Mutating a minibinder against a methyltransferase domain protein

The target is a methyltransferase type 12 domain-containing protein from Gemmatimonadota.

Target sequence: MDSLDAAALIRPAIPRTSGVWADLGAGTGTFTRALAYLLPQARIYAVDRNASALGKLLRSLHQDGVTVVPVRADFTEPLDFPELGTDPLDGILFANSLHFVADPVPVLRSLVARLRPSGRVVIVEYDRRRANRWVPYPIPAMRVAPLAMAADLTAPTIVATRPSAFGGTLYVAAADRASAPPLAARRPPLHSQDTGG

Starting binder sequence: GDEDDEELAARLANMSDEELQRLFEKVRENGLDDIVEGYHPHVEMRGLKPTGESFRDFVEENIMDDPKFRAIIRRLAEGEDDVSDLLRQ

Here is the predicted structure of the unmutated complex.
């Protein structure tokens, strides 16, 4: 899948308004280039542990004339986004990267807290893979809803699918940072005395 | 060890594309399905063609850190066709 194919795949998940995005596990940049194509004025943080992969990514994006900030880091650890300070992200992409995380809920919660209110998370994964050494924690589409709900995201929508050239299906899930529920939406304790205000 | 890594990496670098494609076919013929299933997303998600060079890059990035699978790949690259004896041990 080249970067134009990747752009077509994720387009239903990507808002029309440009902004600040993080591509978590960016690799050699197929989906970073897809984001740049769909969001031509965006600032995109391309996060990957592999320095060689980020080097290839930067060479390809320099030719495309897009603005991308490489971040050599493990996204399961706290991330520093250069020049962002306390400003929020508008979106986060996990393209074939979230399946490396044994327990994705704490990682997702930490990253969702970096989003603006109603900021977007996009997940691209294979719907059916057997767990193995190179795909340790597969995320079939049915697992996305429980993960999203546990991570302060809205109920996800599967907005696209694509047949794999090697069998099975790629899916694209989209969800937004949930608004904190109003205090009145929580069930009060049975013995609460604050029921009048 | 480290000497085995460097020796295999040098051998892979000197193999032609046709020899590397044959190496991948030996991986399939020996029923190393986990390697094949790891290789498919590596090609697909990077916009690569399934060439011998793509398989070499996959081995170097993903397999060289595993002594068992590195030994298996070395035996196949050295000309063996069947490593099923090693897979049962």
């Amino acid at each position: 899948m080249d970067s134009l194919d990747a752009a077509a795949l994720i387009r239903p998940a990507i808002p029309r308004t440009s902004g600040v995005w993080a591509d978590l596990g960016a690799g050699t940049g197929t989906f970073t280039r897809a984001l740049a194509y769909l969001l031509p004025q965006a600032r995109i943080y391309a996060v990957d542990r592999n320095a060689s992969a980020l080097g290839k990514l930067l060479r390809s994006l320099h030719q495309d004339g897009v603005t991308v900030v490489p971040v050599r880091a493990d996204f399961t650890e706290p991330l520093d986004f250069p020049e962002l300070g306390t400003d929020p992200l508008d979106g986060i992409l996990f393209a074939n990267s979230l399946h490396f995380v044994a327990d994705p809920v704490p990682v997702l919660r930490s990253l969702v807290a970096r989003l603006r209110p109603s900021g977007r998370v996009v997940i691209v994964e294979y719907d059916r893979r057997r767990a193995n050494r190179w795909v340790p924690y597969p995320i079939p589409a049915m697992r996305v809803a429980p993960l999203a709900m546990a991570a302060d995201l809205t109920a996800p929508t599967i907005v696209a699918t694509r047949p794999s050239a090697f069998g099975g299906t790629l899916y694209v899930a989209a969800a937004d940072r949930a608004s904190a529920p109003p205090l009145a939406a929580r069930r009060p304790p049975l013995h609460s005395q604050d029921t009048g205000g | 060890g480290d000497e085995d890594d460097e020796e295999l990496a040098a051998r892979l670098a000197n193999m032609s594309d046709e020899e590397l494609q044959r190496l991948f076919e030996k991986v399939r013929e020996n029923g190393l399905d986990d390697i094949v299933e790891g290789y498919h997303p590596h090609v697909e998600m990077r916009g690569l063609k399934p060439t011998g060079e793509s398989f070499r890059d996959f081995v170097e990035e993903n397999i060289m850190d595993d002594p068992k699978f590195r030994a298996i790949i070395r035996r196949l690259a050295e000309g063996e066709d069947d490593v099923s004896d090693l897979l049962r041990q």

All structures and binding outcomes here are computed predictions, not measurements.

Mutant 1 is E29R/E37D/P41I. In the starting binder, E29 has no steady target contact, while in helix 3, E37 forms a salt bridge with target R130 and P41 rests against target Y126. The complex with this mutant is likely tighter than with the starting design. D37 pairs with target R129 instead, I41 keeps the Y126 contact, R29 stays clear, and binder E61 gains a salt bridge with target K56. Isoleucine may suit both the helix and the aromatic neighbor better than proline, though no mutation is tested alone. All three are carried forward.

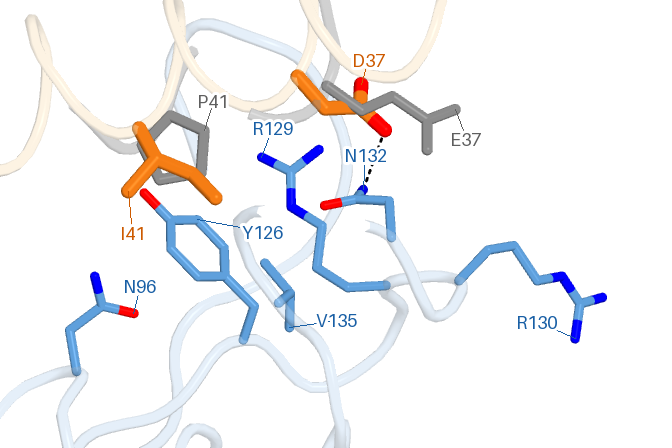
P41I and E37D near target Y126, R129 and R130, with old side chains gray, new ones orange and target residues blue. These views use one predicted model apiece and draw its polar contacts as dashes; the text follows the consensus of the predictions, so the two can differ.

Mutant 2 is D34A/I41A/R46K/F69M. On the target, D34 touches N132, I41 meets Y126, F69 meets W134, and R46 lies against T28, near the like charge of K56. Basically, these mutations push predicted binding sharply downward. No reliable bound arrangement emerges, so new contacts cannot be read. Trimming side chains to alanine may remove useful packing.

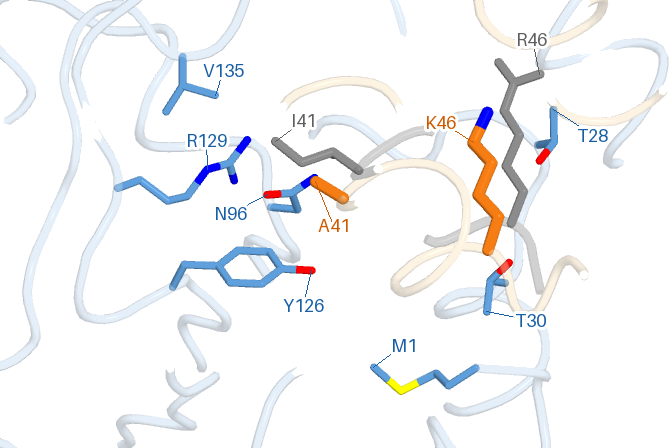
I41A and R46K with target T28, T30 and Y126.

Mutant 3 is D34E/I41H/E44Q/E61S. Besides the D34 and I41 contacts, this alters E61, which pairs with target K56, and E44, which hydrogen-bonds to target Y126, S164 and the backbones of M1 and A165. The variant's predicted affinity falls steeply, and its placement is uncertain. Glutamine trades an accepting oxygen for a donor group, which could upset the network around E44, and serine cannot form a salt bridge.

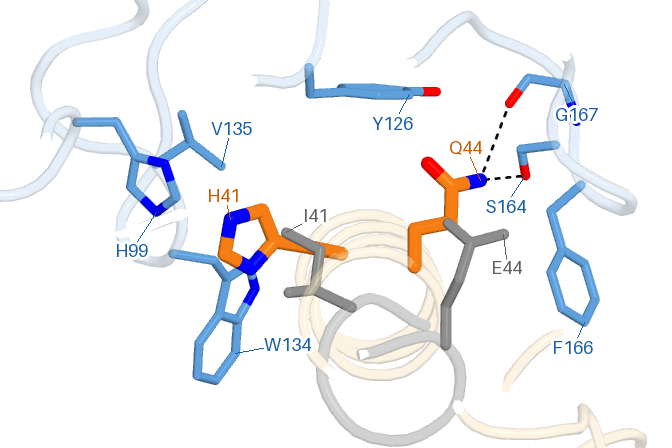
E44Q and I41H with target Y126, S164 and F166.

Mutant 4 is D34L/F58L/D66E/F69L. D34 touches target N132, both phenylalanines lean on target W134, and D66, in a loop, pairs with target R133. The complex is likely far looser than with the best design so far. The model cannot place this binder with confidence. Leucines may cover the broad tryptophan ring less well than phenylalanines, and L34 brings a greasy group to a polar spot.

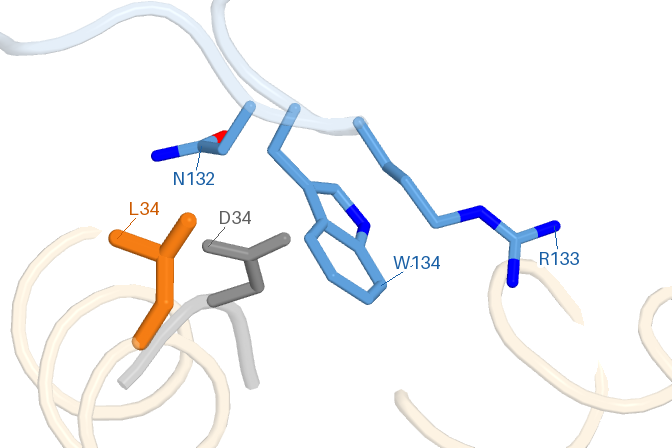
D34L laid onto the earlier design's pose, with target N132, R133 and W134.

Mutant 5 is E44L/I63L/F69W. E44 holds its hydrogen-bond network, while I63 and F69 sit against target W134. In the model, this combination pushes binding far downward and leaves no dependable pose. Leucine's side chain cannot hydrogen-bond, a plausible cause, although reshaping the surface around W134 could also matter.

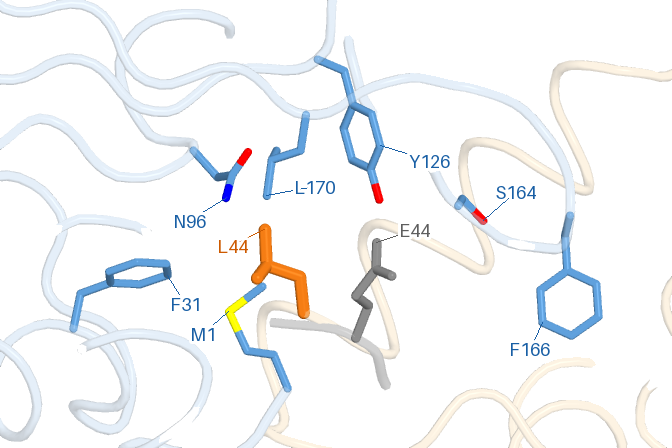
E44L with target M1, Y126, S164 and F166.

Mutant 6 is R46L/N62Y/F69Q. R46 touches target T28, and N62 and F69 contact target W134. The variant's expected affinity drops greatly. L46 makes backbone hydrogen bonds to target T28 and T30, and Y62 makes one to target R133 while still touching W134. However, Q69 only grazes R133, binder E61 and D66 lose their salt bridges, and E44 stops nestling against target Y126. These losses apparently outweigh the added bonds.

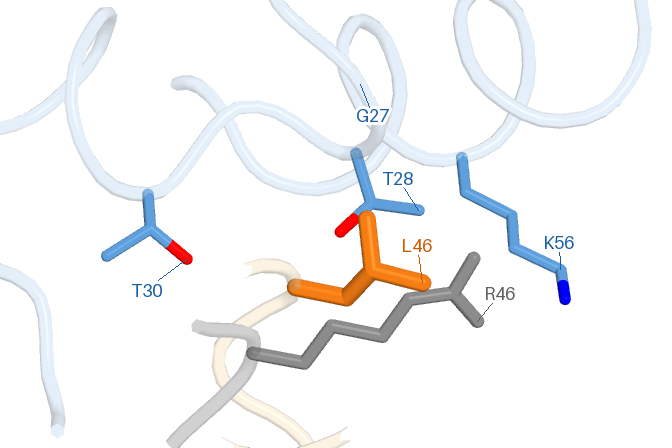
R46L with target T28, T30 and K56.

Mutant 7 is D33E/H42F/E60D/N62E. Only N62, in helix 4, steadily touches the target, at W134. The complex is likely tighter than with the best design so far. E33 reaches target R130 to form a salt bridge. E62 keeps the W134 packing and adds a hydrogen bond to it, plus a backbone one to target R133. F42 and D60 make no steady contact, and binder F69 leaves W134. The longer acidic side chains probably suit this arginine-rich loop, though their individual effects are unknown. All four mutations are carried forward.

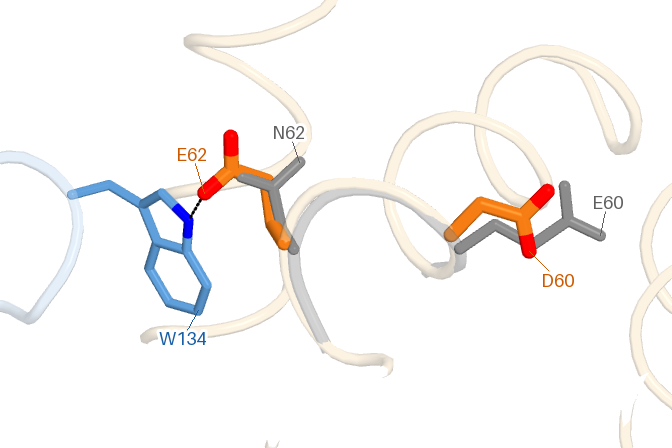
N62E and E60D with target W134.

Mutant 8 is G38L/I41M/F58W. G38 just brushes target W134, F58 lies against it, and I41 meets target Y126. Basically, these mutations drive computed binding steeply downward, with no trustworthy arrangement of the complex. Enlarging both 38 and 58 may crowd the space that W134 occupies.

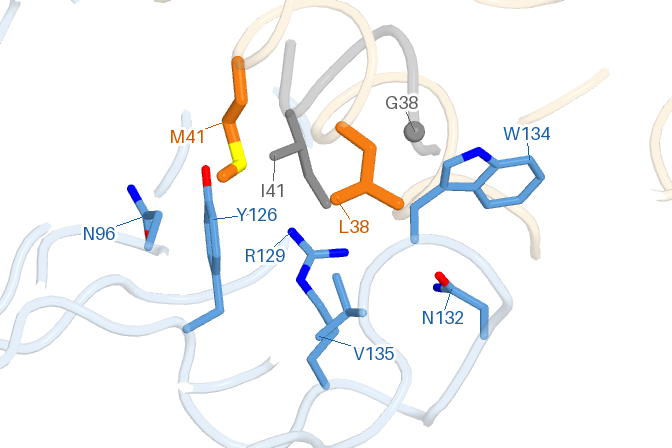
I41M and G38L with target Y126 and W134.

Mutant 9 is F58Y/E62Q/I63V. All three original residues contact target W134, with E62 also hydrogen-bonding to it and to target R133. The variant's predicted affinity decreases. Each replacement still touches W134, and binder D34 and F69 join them, but Q62 lacks those hydrogen bonds and binder D65 loses a salt bridge with R133. Packing alone seems not to replace these polar links.

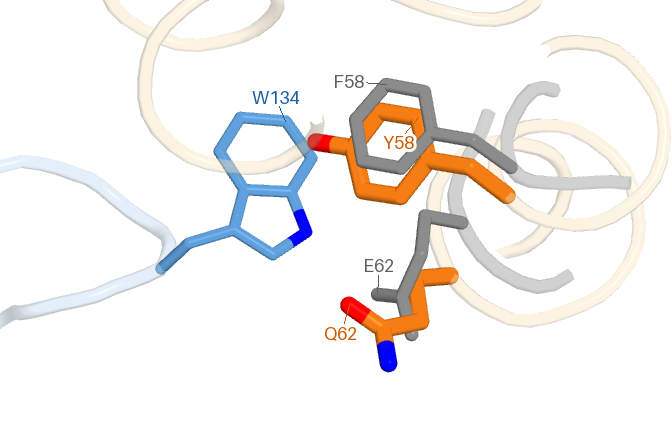
E62Q and F58Y with target W134.

Mutant 10 is M45A/R46E/F58D. M45 fits against target N96, Y126 and L170, R46 lies near target T28 and K56, and F58 meets target W134. The complex is likely much looser than with the best design so far, and its geometry is unresolved. Although E46 could relieve repulsion from K56, alanine probably leaves a hollow at 45, and aspartate puts a charge where an aromatic ring sat.

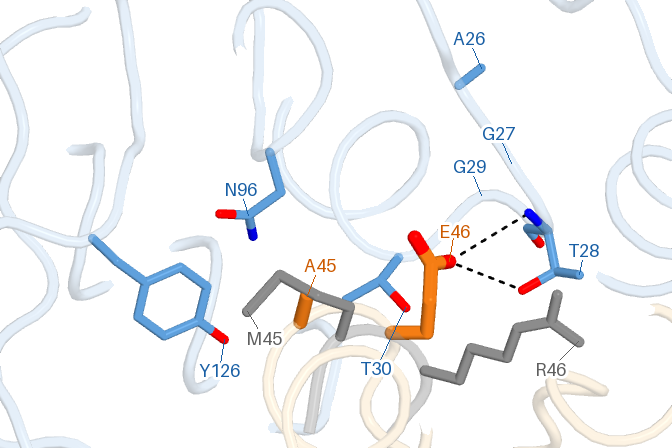
R46E and M45A with target T28, N96 and Y126.

Mutant 11 is D34M/R46Y/F58I/E62M. D34 now pairs with target R130 as well as touching N132, R46 meets target T28, and F58 and E62 engage target W134. These mutations push modelled binding strongly downward, and no convincing pose appears. Methionine can supply neither the salt bridge at 34 nor the side-chain hydrogen bond at 62, which may contribute.

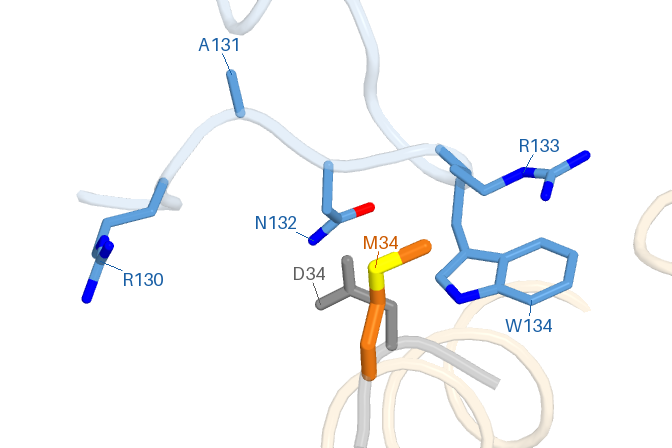
D34M with target R130, N132 and W134.

Mutant 12 is E33V/I35Q/E62A/I63Q. E33 pairs with target R130, and the other three surround target W134. The variant's computed affinity declines. V33 only skims R130, Q35 and A62 still touch W134, and Q63 loses steady contact. Binder D37 gains links to target R129 and N132, but E61 and D65 lose their salt bridges. Thinner polar and hydrophobic contact with this target loop is a likely explanation.

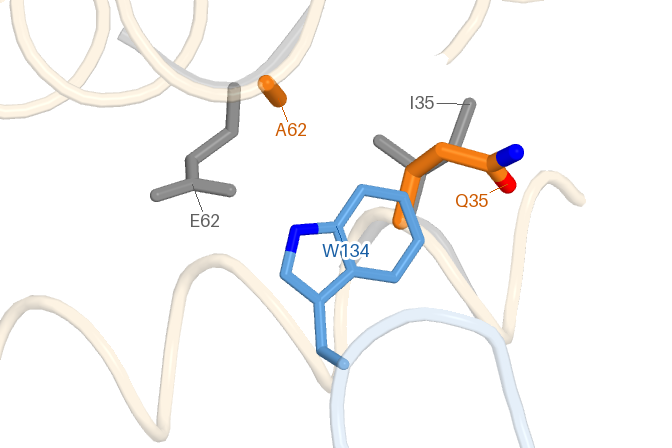
E62A and I35Q with target W134.

Mutant 13 is G38A/E62P/D66Q. G38 skims target W134, E62 hydrogen-bonds to target R133 and W134, and D66 pairs with R133. The complex is likely looser than with the best design so far. A38 settles against W134, but P62 touches target N50 instead, Q66 has no steady partner, and binder E33 loses its salt bridge. Proline may distort helix 4, and removing acidic groups probably weakens the hold on R133.

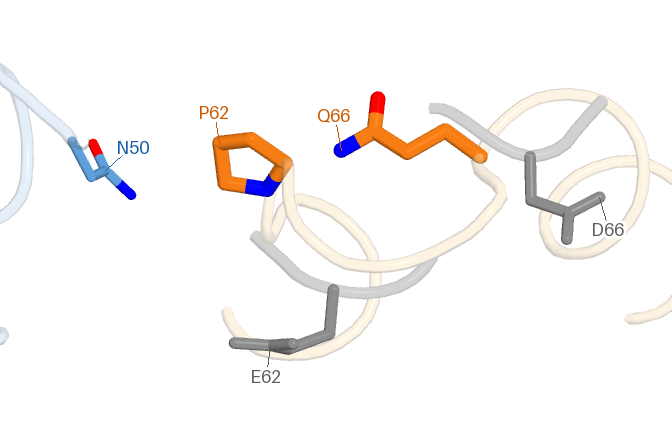
E62P and D66Q with target N50, the old binder laid onto the new pose.

Mutant 14 is R11L/H40Q/D65P/A77F. H40 rests against target F166 and D65 pairs with target R133, while R11 and A77 have no steady target contact. Basically, this set pushes predicted binding downward. Q40 still touches F166, but P65, L11 and F77 hold nothing on the target. The missing salt bridge is the clearest suspect, though glutamine may also match F166 less well than histidine's ring.

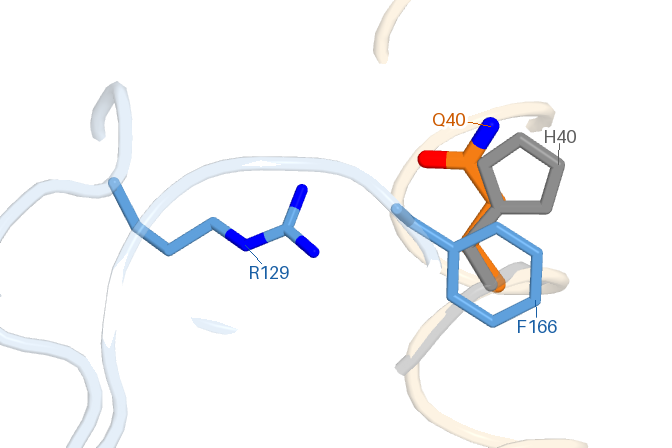
H40Q with target R129 and F166.

Mutant 15 is E33P/H40N/E44D/E61Q. E33 and E61 pair with target R130 and K56, H40 meets target F166, and E44 holds its network. The variant's expected affinity decreases greatly. N40 keeps its contact, but both salt bridges vanish and D44 retains only a hydrogen bond to target Y126. Binder I35, V43 and M45 also lose contacts with the target's aromatic rings. Aspartate has glutamate's charge but probably lacks the reach needed here.

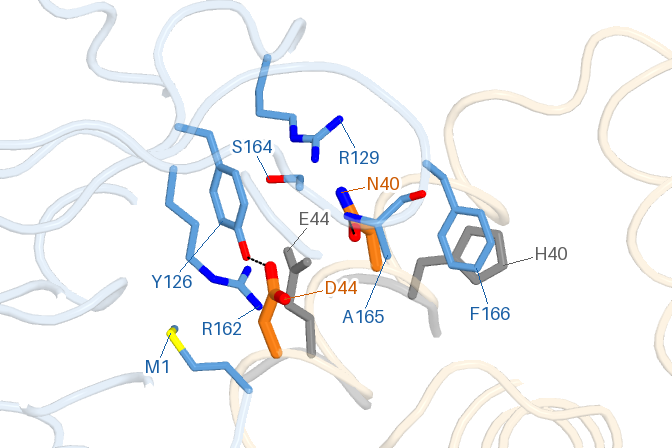
E44D and H40N with target Y126, S164 and F166.

The best design overall is mutant 7, which carries E29R/D33E/E37D/P41I/H42F/E60D/N62E. It has a confidently modelled interface and is predicted to bind far better than the starting design.

Final binder sequence: GDEDDEELAARLANMSDEELQRLFEKVRRNGLEDIVDGYHIFVEMRGLKPTGESFRDFVDEEIMDDPKFRAIIRRLAEGEDDVSDLLRQ

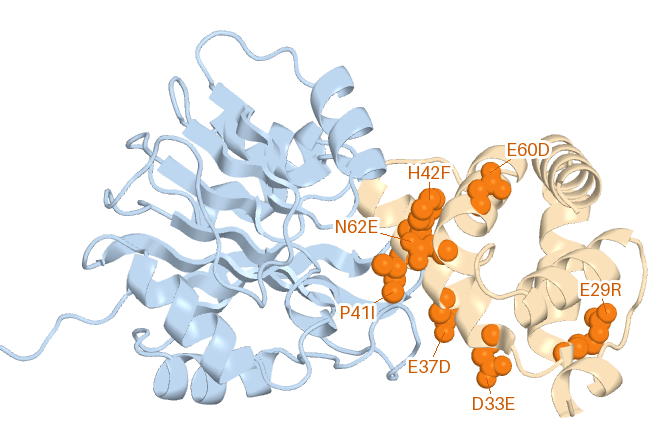
The final complex, with the target pale blue, the binder pale orange and side chains that differ from the start as orange spheres.

The predictions favor a binder that covers this target's aromatic residues and offers acidic groups to its basic ones. In helix 3, they favor glutamate at 44, hydrogen-bonding to target Y126, S164 and A165. Every mutant replacing it fares far worse in the model, though always alongside other mutations. Around it, hydrophobic I41 and M45 cover target Y126, while H40 and V43 meet target F166.

At target W134, the favored partners are hydrophobic I35 and I63, phenylalanine at 58, and a glutamate at 62 that both packs and hydrogen-bonds. Acidic binder residues complete the interface: E33 and D34 for target R130, D65 and D66 for target R133, and E61 for target K56. The predictions argue against neutralizing these acids, shortening 44, trimming 41 or 45, and adding bulk or charge at 58. Because the mutations come in groups, these preferences remain inferences.